Engineer: How does this 84-residue minibinder sit on its target, a putative pterin-4-alpha-carbinolamine dehydratase from a Nitrososphaerota archaeon?

Target: MSVVKLLTKAKIESELKELDGWKLDRDFITKTFEFKTFMAGIRFVNDVAQIAEEEEHHPDIHIRYTTIRLSIQTHSEGGVTEWDIGLARRIENFLHQNPVTMR

Starting design: SNDADLTPDQRKRKKELQLEILALFREAMAHIKEQSANLKILAGLPDSQGKERAAVQAEIAKLMAKVATLTKQEAGLWKQIAAL

Computed backbone of the complex, before any changes:
Amino acid sequence: MSVVKLLTKAKIESELKELDGWKLDRDFITKTFEFKTFMAGIRFVNDVAQIAEEEEHHPDIHIRYTTIRLSIQTHSEGGVTEWDIGLARRIENFLHQNPVTMR
Amino acid sequence: SNDADLTPDQRKRKKELQLEILALFREAMAHIKEQSANLKILAGLPDSQGKERAAVQAEIAKLMAKVATLTKQEAGLWKQIAAL
């Protein structure tokens, strides 16, 4: 039994206003990241993985050359919870603190 | 792995630990939101404003340290759940 609950669509959309490029796609929040080089994308994936391990919460990671797509949900709840929003915020703060060439 | 393998006392302890983790997570998230606001301020400061930029960077570092402390406490609680 989860101690977190599914967020309403209104709450999710409100939170996503502060998270540029993140959107609600069915029962996931998702964002696509473009990198100048393949290795910059792989480095980003490793940084995301470390954040996810610290949160004990992990995104789906899709790698297509220099394009990385993240999709996050709480699988046990079948949708988006505050765990998912929190992971997205940590990822965005990491990027702003450690900027990489996006194109 | 799942609650079906836990005793009633273990399930109660797991839930108590999960609630504690959630409280720490929410406290960390408040600092993360403040960090986001400060990162936006920093992005708007020209390089010629070195003193103001340094003050905002110091605030970001302070918020990062608070989040790191809370995250470490969360990790400790996750380890207790794993030990059940």
């Amino acid at each position: 039994m989860s101690v977190v609950k599914l967020l309403t669509k209104a709450k999710i959309e409100s939170e996503l206003k502060e998270l540029d490029g993140w959107k609600l796609d069915r029962d996931f929040i998702t964002k696509t990241f473009e990198f100048k080089t393949f290795m910059a994308g792989i480095r980003f994936v490793n940084d995301v993985a470390q954040i996810a391990e610290e949160e004990e919460h992990h995104p789906d990671i899709h790698i297509r050359y220099t394009t990385i797509r993240l999709s996050i949900q709480t699988h046990s709840e079948g949708g988006v919870t505050e765990w998912d929003i929190g992971l997205a915020r940590r990822i965005e703060n990491f990027l702003h603190q450690n900027p990489v060439t996006m194109r | 792995s799942n609650d079906a393998d836990l005793t009633p006392d273990q399930r109660k302890r797991k839930k108590e630990l999960q609630l504690e983790i959630l409280a720490l997570f929410r406290e960390a998230m408040a600092h993360i939101k403040e960090q986001s606001a400060n990162l936006k301020i920093l992005a708007g400061l020209p390089d010629s404003q070195g003193k103001e930029r340094a003050a905002v960077q110091a605030e970001i570092a302070k918020l990062m340290a608070k989040v790191a402390t809370l995250t470490k406490q969360e990790a400790g609680l996750w380890k207790q759940i794993a030990a059940l």

Analyst: Every structure and outcome here is computed, not measured. Binder helix 1 runs from target Val3 across Trp83 and Gly86 to His96, with Leu22, Phe25 and Met29 packing along the way. Helix 2 reaches target Glu56, Arg90 and Gln97. This design is our first incumbent.

Engineer: How would you classify the binder mutations p.Leu22Val + p.Gln35Ile + p.Thr71Ile?

Analyst: Strongly affinity-reducing, by prediction. No reliable pose emerges, so explanations are tentative. Valine shortens a side chain that packs against target Val4, Glu82 and Trp83, and the isoleucines cannot reproduce hydrogen bonds to target Asn93 and Arg90.

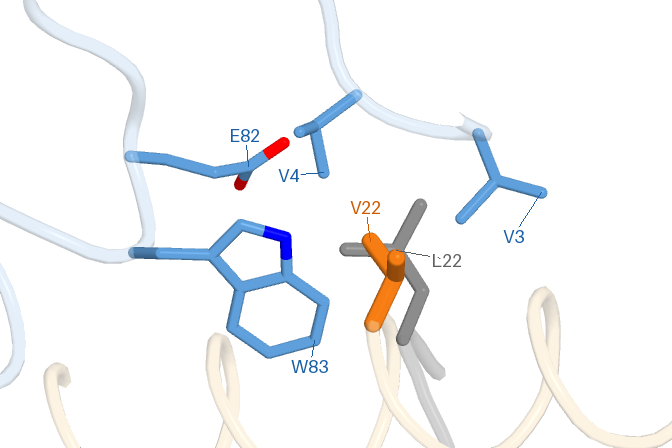
p.Leu22Val overlaid on the earlier pose near Val3, Val4, Glu82 and Trp83, with old side chain gray, new orange and target blue. Throughout, dashed lines are the polar contacts of just the one model drawn; the text counts only contacts that most of the models share.

Engineer: I'm worried p.Ile60Arg + p.Trp78Tyr might wreck binding. Should I be?

Analyst: Yes, binding is predicted to worsen greatly, again without a trustworthy pose. In the incumbent, Ile60 grazes target Gln97 and Trp78 rests on target Glu56. Those contacts don't explain such a loss.

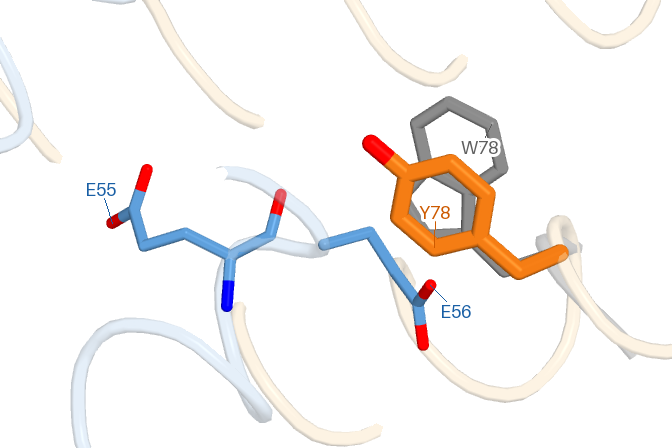
p.Trp78Tyr overlaid on the earlier pose beside target Glu55 and Glu56.

Engineer: Is binding diminished with p.Lys33Arg + p.Ser36Thr?

Analyst: No, predicted binding is enhanced, making this the incumbent. Arginine's broad charged tip keeps lysine's salt bridge to target Glu15 and adds Glu18, though target Arg89 remains close. Thr36 hydrogen-bonds to target Asn93 and packs against His96, where serine made no lasting contact. Either mutation could be responsible.

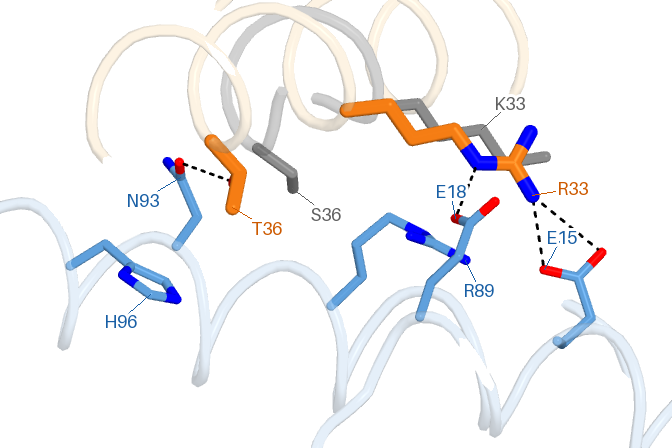
p.Lys33Arg + p.Ser36Thr with target Glu15, Glu18, Arg89, Asn93 and His96.

Engineer: Would p.Leu19Lys + p.Glu74Gln be worth keeping?

Analyst: No, modelled binding declines sharply. Lys19 largely loses leucine's packing on target Val3. Neutral Gln74 escapes repulsion from target Glu55 but gives up the salt bridge to target Arg90, perhaps leaving helix 2 less well anchored.

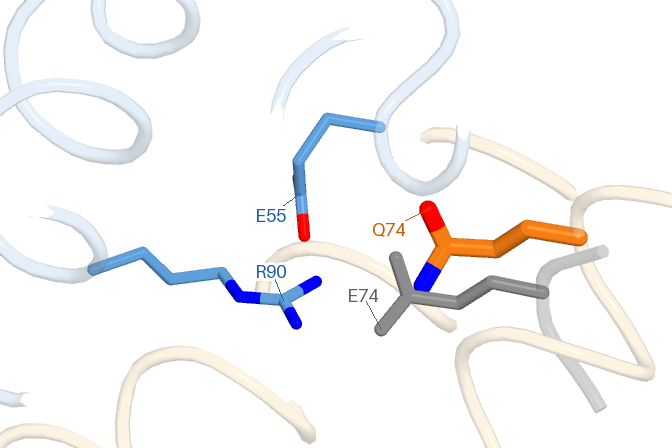
p.Glu74Gln near target Glu55 and Arg90.

Engineer: Is p.Met64Asn + p.Glu74Arg + p.Trp78Arg predicted to bind more strongly?

Analyst: Yes, it appears to, and becomes the incumbent. Asn64 hydrogen-bonds to target Gln97, which methionine only brushed. Arg74 trades the Arg90 pairing for a salt bridge to target Glu55. Arg78 retains tryptophan's packing on target Glu56, adding a salt bridge there and a hydrogen bond to Glu55's backbone. Positive charge plausibly suits this acidic patch.

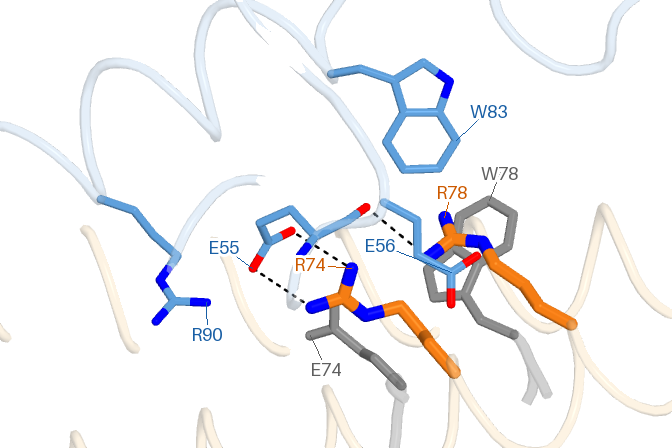
p.Trp78Arg + p.Glu74Arg with target Glu55, Glu56, Trp83 and Arg90.

Engineer: Where does p.Ile21Leu + p.Arg26Ala + p.Arg33Gln fall?

Analyst: It is predicted to reduce affinity severely. Ala26 loses the salt bridge to target Glu82, and Gln33 the one to target Glu15. Those probably matter more than position 21's faint contact with target Trp83, which also disappears.

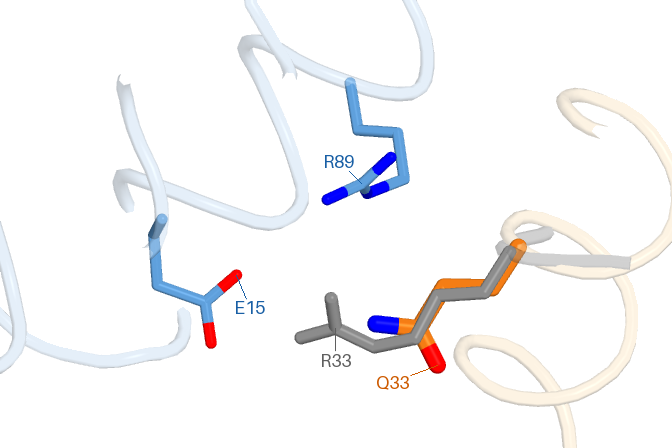
p.Arg33Gln near target Glu15 and Arg89.

Engineer: Should I worry about p.Leu22Met + p.Arg74Gln?

Analyst: Yes, binding is expected to worsen. Met22 still meets target Glu82 and Trp83 but misses Val3 and Val4, which branched leucine reaches. Uncharged Gln74 forfeits the salt bridge to target Glu55.

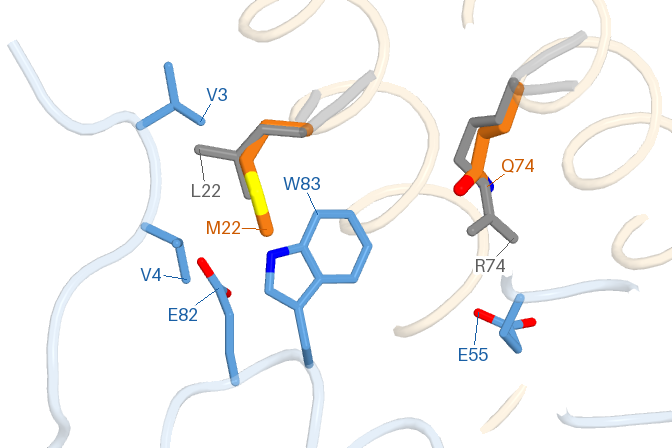
p.Leu22Met + p.Arg74Gln with target Val3, Val4, Glu55, Glu82 and Trp83.

Engineer: Does p.Lys15Arg + p.Leu22Asp + p.Arg78Gln diminish binding?

Analyst: Yes, heavily, in the prediction. Asp22 retains only target Val3, and its charge likely suits neither the greasy surface nor nearby target Glu82. Gln78 still packs on target Glu56 but loses arginine's polar bonds, while Arg15 loosens contact with Val3.

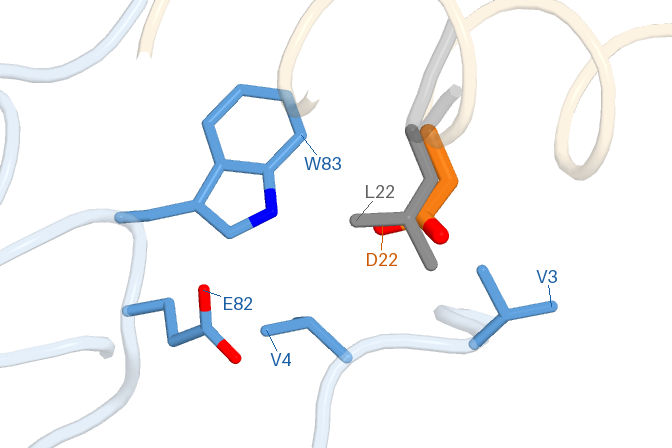
p.Leu22Asp among target Val3, Val4, Glu82 and Trp83.

Engineer: If p.Ile32Glu + p.Gln35Thr were adopted, would it be worth keeping?

Analyst: Yes, computed binding improves, so it takes over as incumbent. Glu32 preserves isoleucine's packing on target Arg89 and Arg90, adding a salt bridge to Arg90 and another hydrogen bond to target Asn93. An acid seems well matched to this basic stretch. Thr35 exchanges hydrogen bonds to target Asn93 and Gln97 for packing on Asn93.

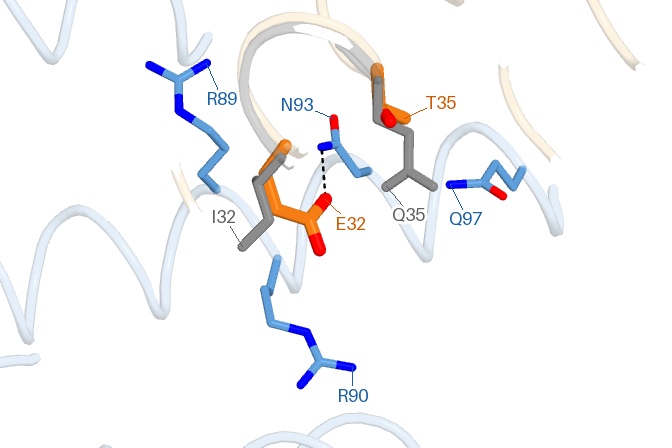
p.Ile32Glu + p.Gln35Thr with target Arg89, Arg90, Asn93 and Gln97.

Engineer: Does p.Leu19Lys + p.Glu27Lys bind more strongly?

Analyst: No, predicted binding is comparable, and the incumbent stays. Lys19 again only skims target Val3, and position 27 has no stable target contact either way. This suggests p.Glu74Gln drove the earlier loss alongside p.Leu19Lys, although the background differs.

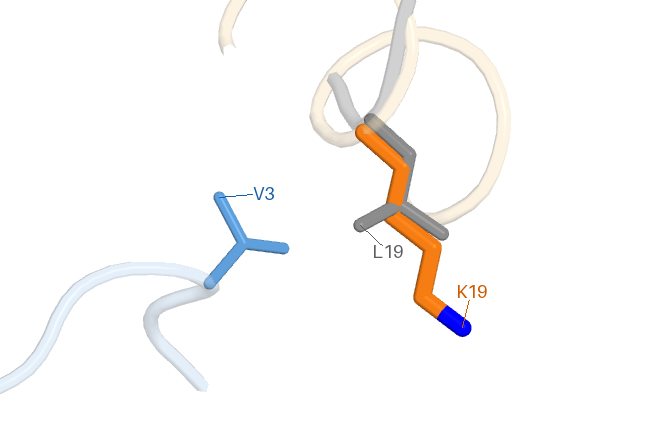
p.Leu19Lys beside target Val3.

Engineer: How do you classify p.Leu22Val + p.Phe25Met?

Analyst: As strongly affinity-reducing in the model. Shorter Val22 keeps target Val3 and Val4 but loses Trp83. Met25 loses target Gly86, where the absence of a side chain leaves a surface that a flat ring probably covers better.

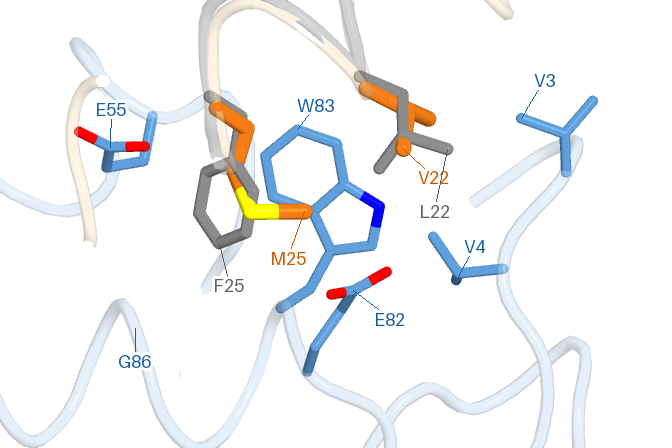
p.Leu22Val + p.Phe25Met with target Val3, Val4, Glu82, Trp83 and Gly86.

Engineer: Might p.Ile21Ser + p.Phe25Tyr + p.Arg74Lys hurt binding?

Analyst: Yes, it is predicted to weaken. Tyr25 gains a hydrogen bond to target Glu82's backbone but leaves Gly86, and Ser21 drops a marginal contact with target Trp83. Lys74 stays positive yet hardly reaches target Glu55, so charge alone may not suffice.

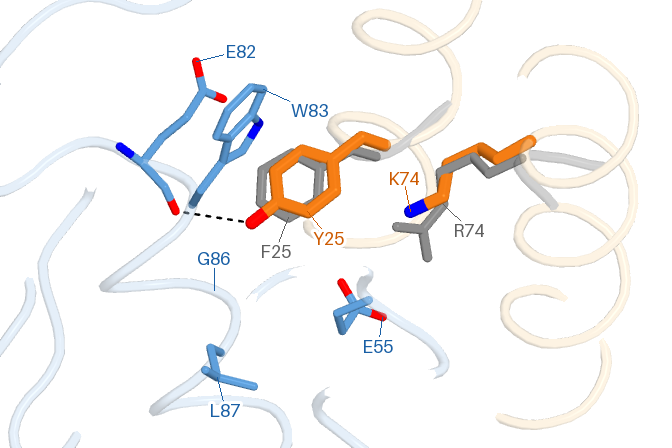
p.Phe25Tyr + p.Arg74Lys with target Glu55, Glu82, Trp83 and Gly86.

Engineer: Is binding diminished with p.Phe25Met + p.Arg26Leu + p.Met29Lys?

Analyst: Yes, the predicted drop is large. Lys29 gains salt bridges to target Glu15 and Glu82, but approaches target Lys11 and abandons packing on Gly86 and Arg90. Met25 also leaves Gly86, and Leu26 cannot replace arginine's salt bridge to Glu82. The new ion pairs apparently don't compensate.

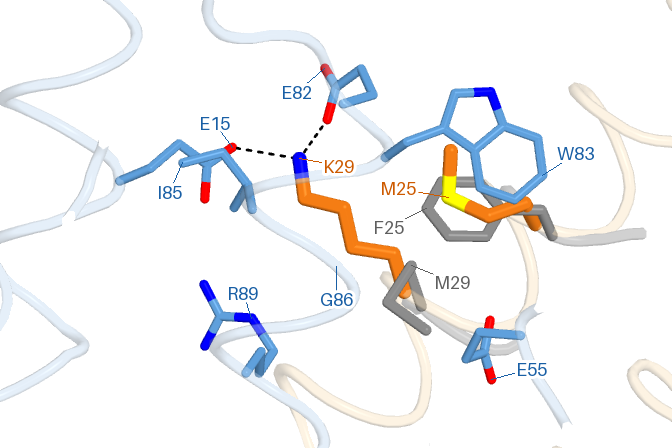
p.Met29Lys + p.Phe25Met with target Glu15, Glu82, Trp83, Gly86 and Arg89.

Engineer: Is p.Leu22Met + p.Asn64His + p.Arg74Asn worth adopting?

Analyst: No, modelled binding falls steeply. Met22 loses target Val3, His64 the hydrogen bond to target Gln97, and Asn74 the salt bridge to target Glu55. Losing both polar links may loosen helix 2.

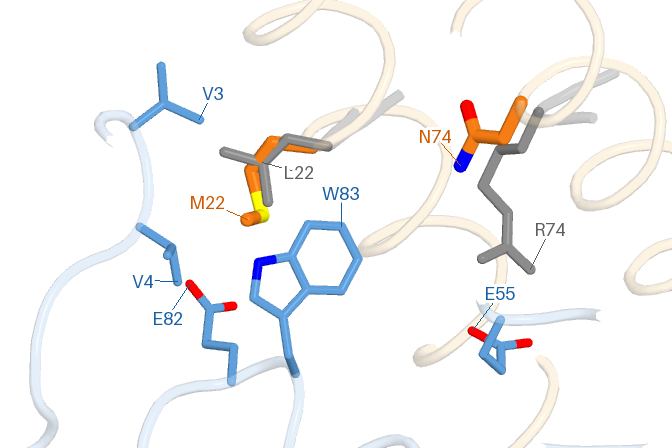
p.Leu22Met + p.Arg74Asn with target Val3, Val4, Glu55, Glu82 and Trp83.

Engineer: Is p.Glu32Tyr + p.Thr35Asn predicted to bind more strongly?

Analyst: No, it appears to bind more weakly. Tyr32 still packs on target Arg89 and Arg90, but offers Arg90 a neutral hydrogen bond in place of a salt bridge. Asn35 loosens the packing on target Asn93.

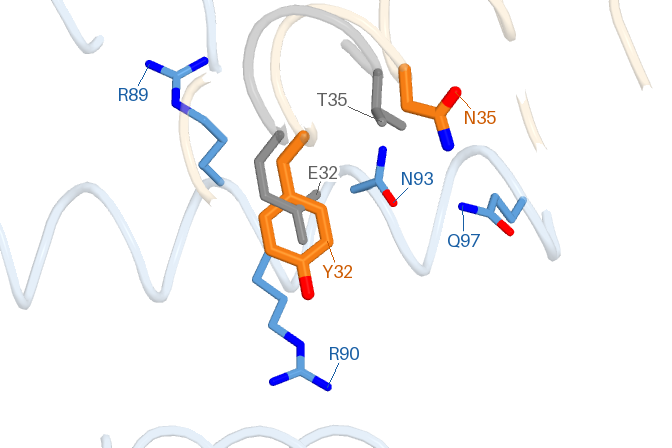
p.Glu32Tyr + p.Thr35Asn with target Arg89, Arg90, Asn93 and Gln97.

Engineer: Which class fits p.Thr35Tyr + p.Asn64Leu?

Analyst: Affinity-reducing, by a wide predicted margin. Both pack on target Gln97, but leucine cannot form asparagine's hydrogen bond. Binder Thr36 also loses its bond to target Arg89, and binder Leu39 its packing on target Asn93, perhaps because bulky tyrosine shifts the helix.

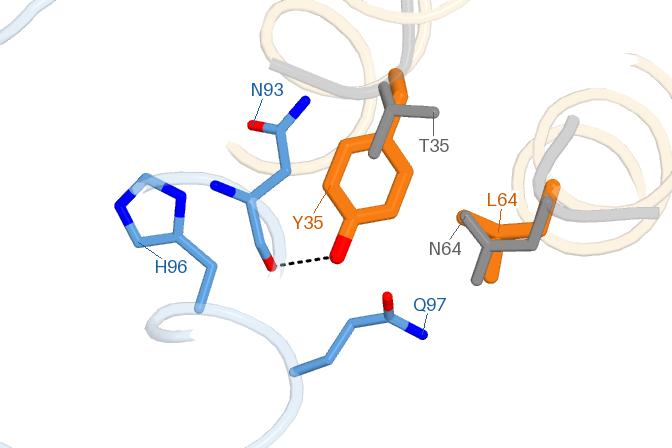
p.Thr35Tyr + p.Asn64Leu with target Asn93, His96 and Gln97.

Engineer: Could p.Thr35Asn + p.Thr71Ile wreck binding?

Analyst: No, it seems to leave predicted binding alone, and the incumbent stands. Ile71 packs on target Glu54 as threonine does, while Asn35 just brushes target Asn93. Tolerance of Asn35 here points to p.Glu32Tyr as the likelier cause of that earlier pair's decline.

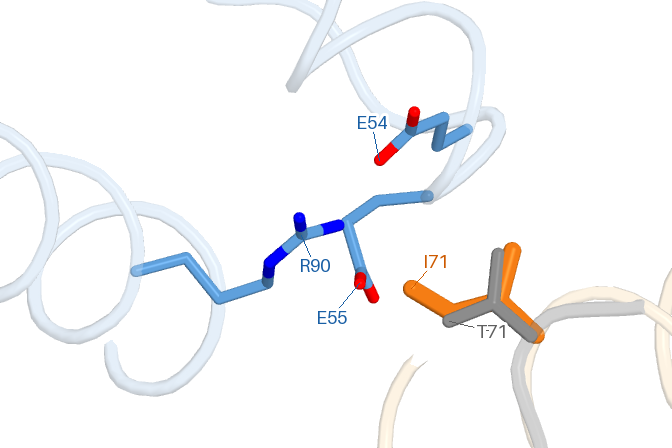
p.Thr71Ile near target Glu54, Glu55 and Arg90.

Engineer: Which design is best overall?

Analyst: The one carrying p.Ile32Glu + p.Lys33Arg + p.Gln35Thr + p.Ser36Thr + p.Met64Asn + p.Glu74Arg + p.Trp78Arg. It is predicted to bind far better than the start, with a confidently modelled interface.

Final design: SNDADLTPDQRKRKKELQLEILALFREAMAHERETTANLKILAGLPDSQGKERAAVQAEIAKLNAKVATLTKQRAGLRKQIAAL

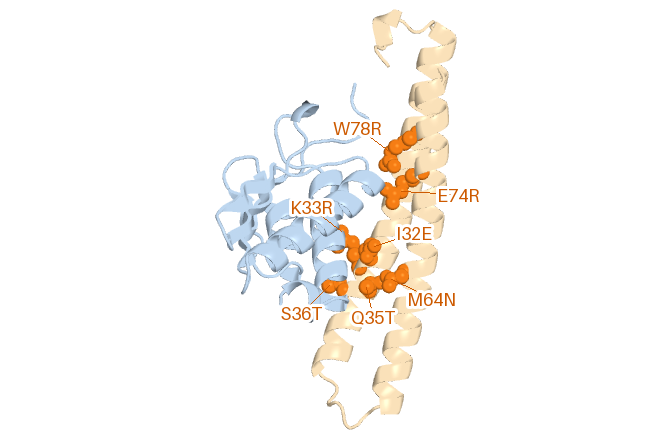
The final complex, target pale blue and binder pale orange, with mutated side chains as orange spheres.

Engineer: What does this target want from a binder?

Analyst: The predictions favor a hydrophobic center: binder Leu22 against target Val3, Val4 and Trp83, with Phe25 and Met29 covering target Gly86. Around it, they favor matched charges: binder Arg26 for target Glu82, Arg33 for Glu15, Glu32 for Arg90, and Arg74 and Arg78 for the Glu55 and Glu56 patch. Small polar residues suit the far end, with binder Thr36 bonding to target Arg89 and Asn93, and Asn64 to Gln97.

Binder positions 19, 27 and 71 look more tolerant. The predictions disfavor shrinking or charging the center, replacing Leu22 or Phe25 even with similar residues, neutralizing the salt bridges, and combining bulk at 35 with a nonpolar 64. Since every candidate combines mutations, each single-position preference remains an inference.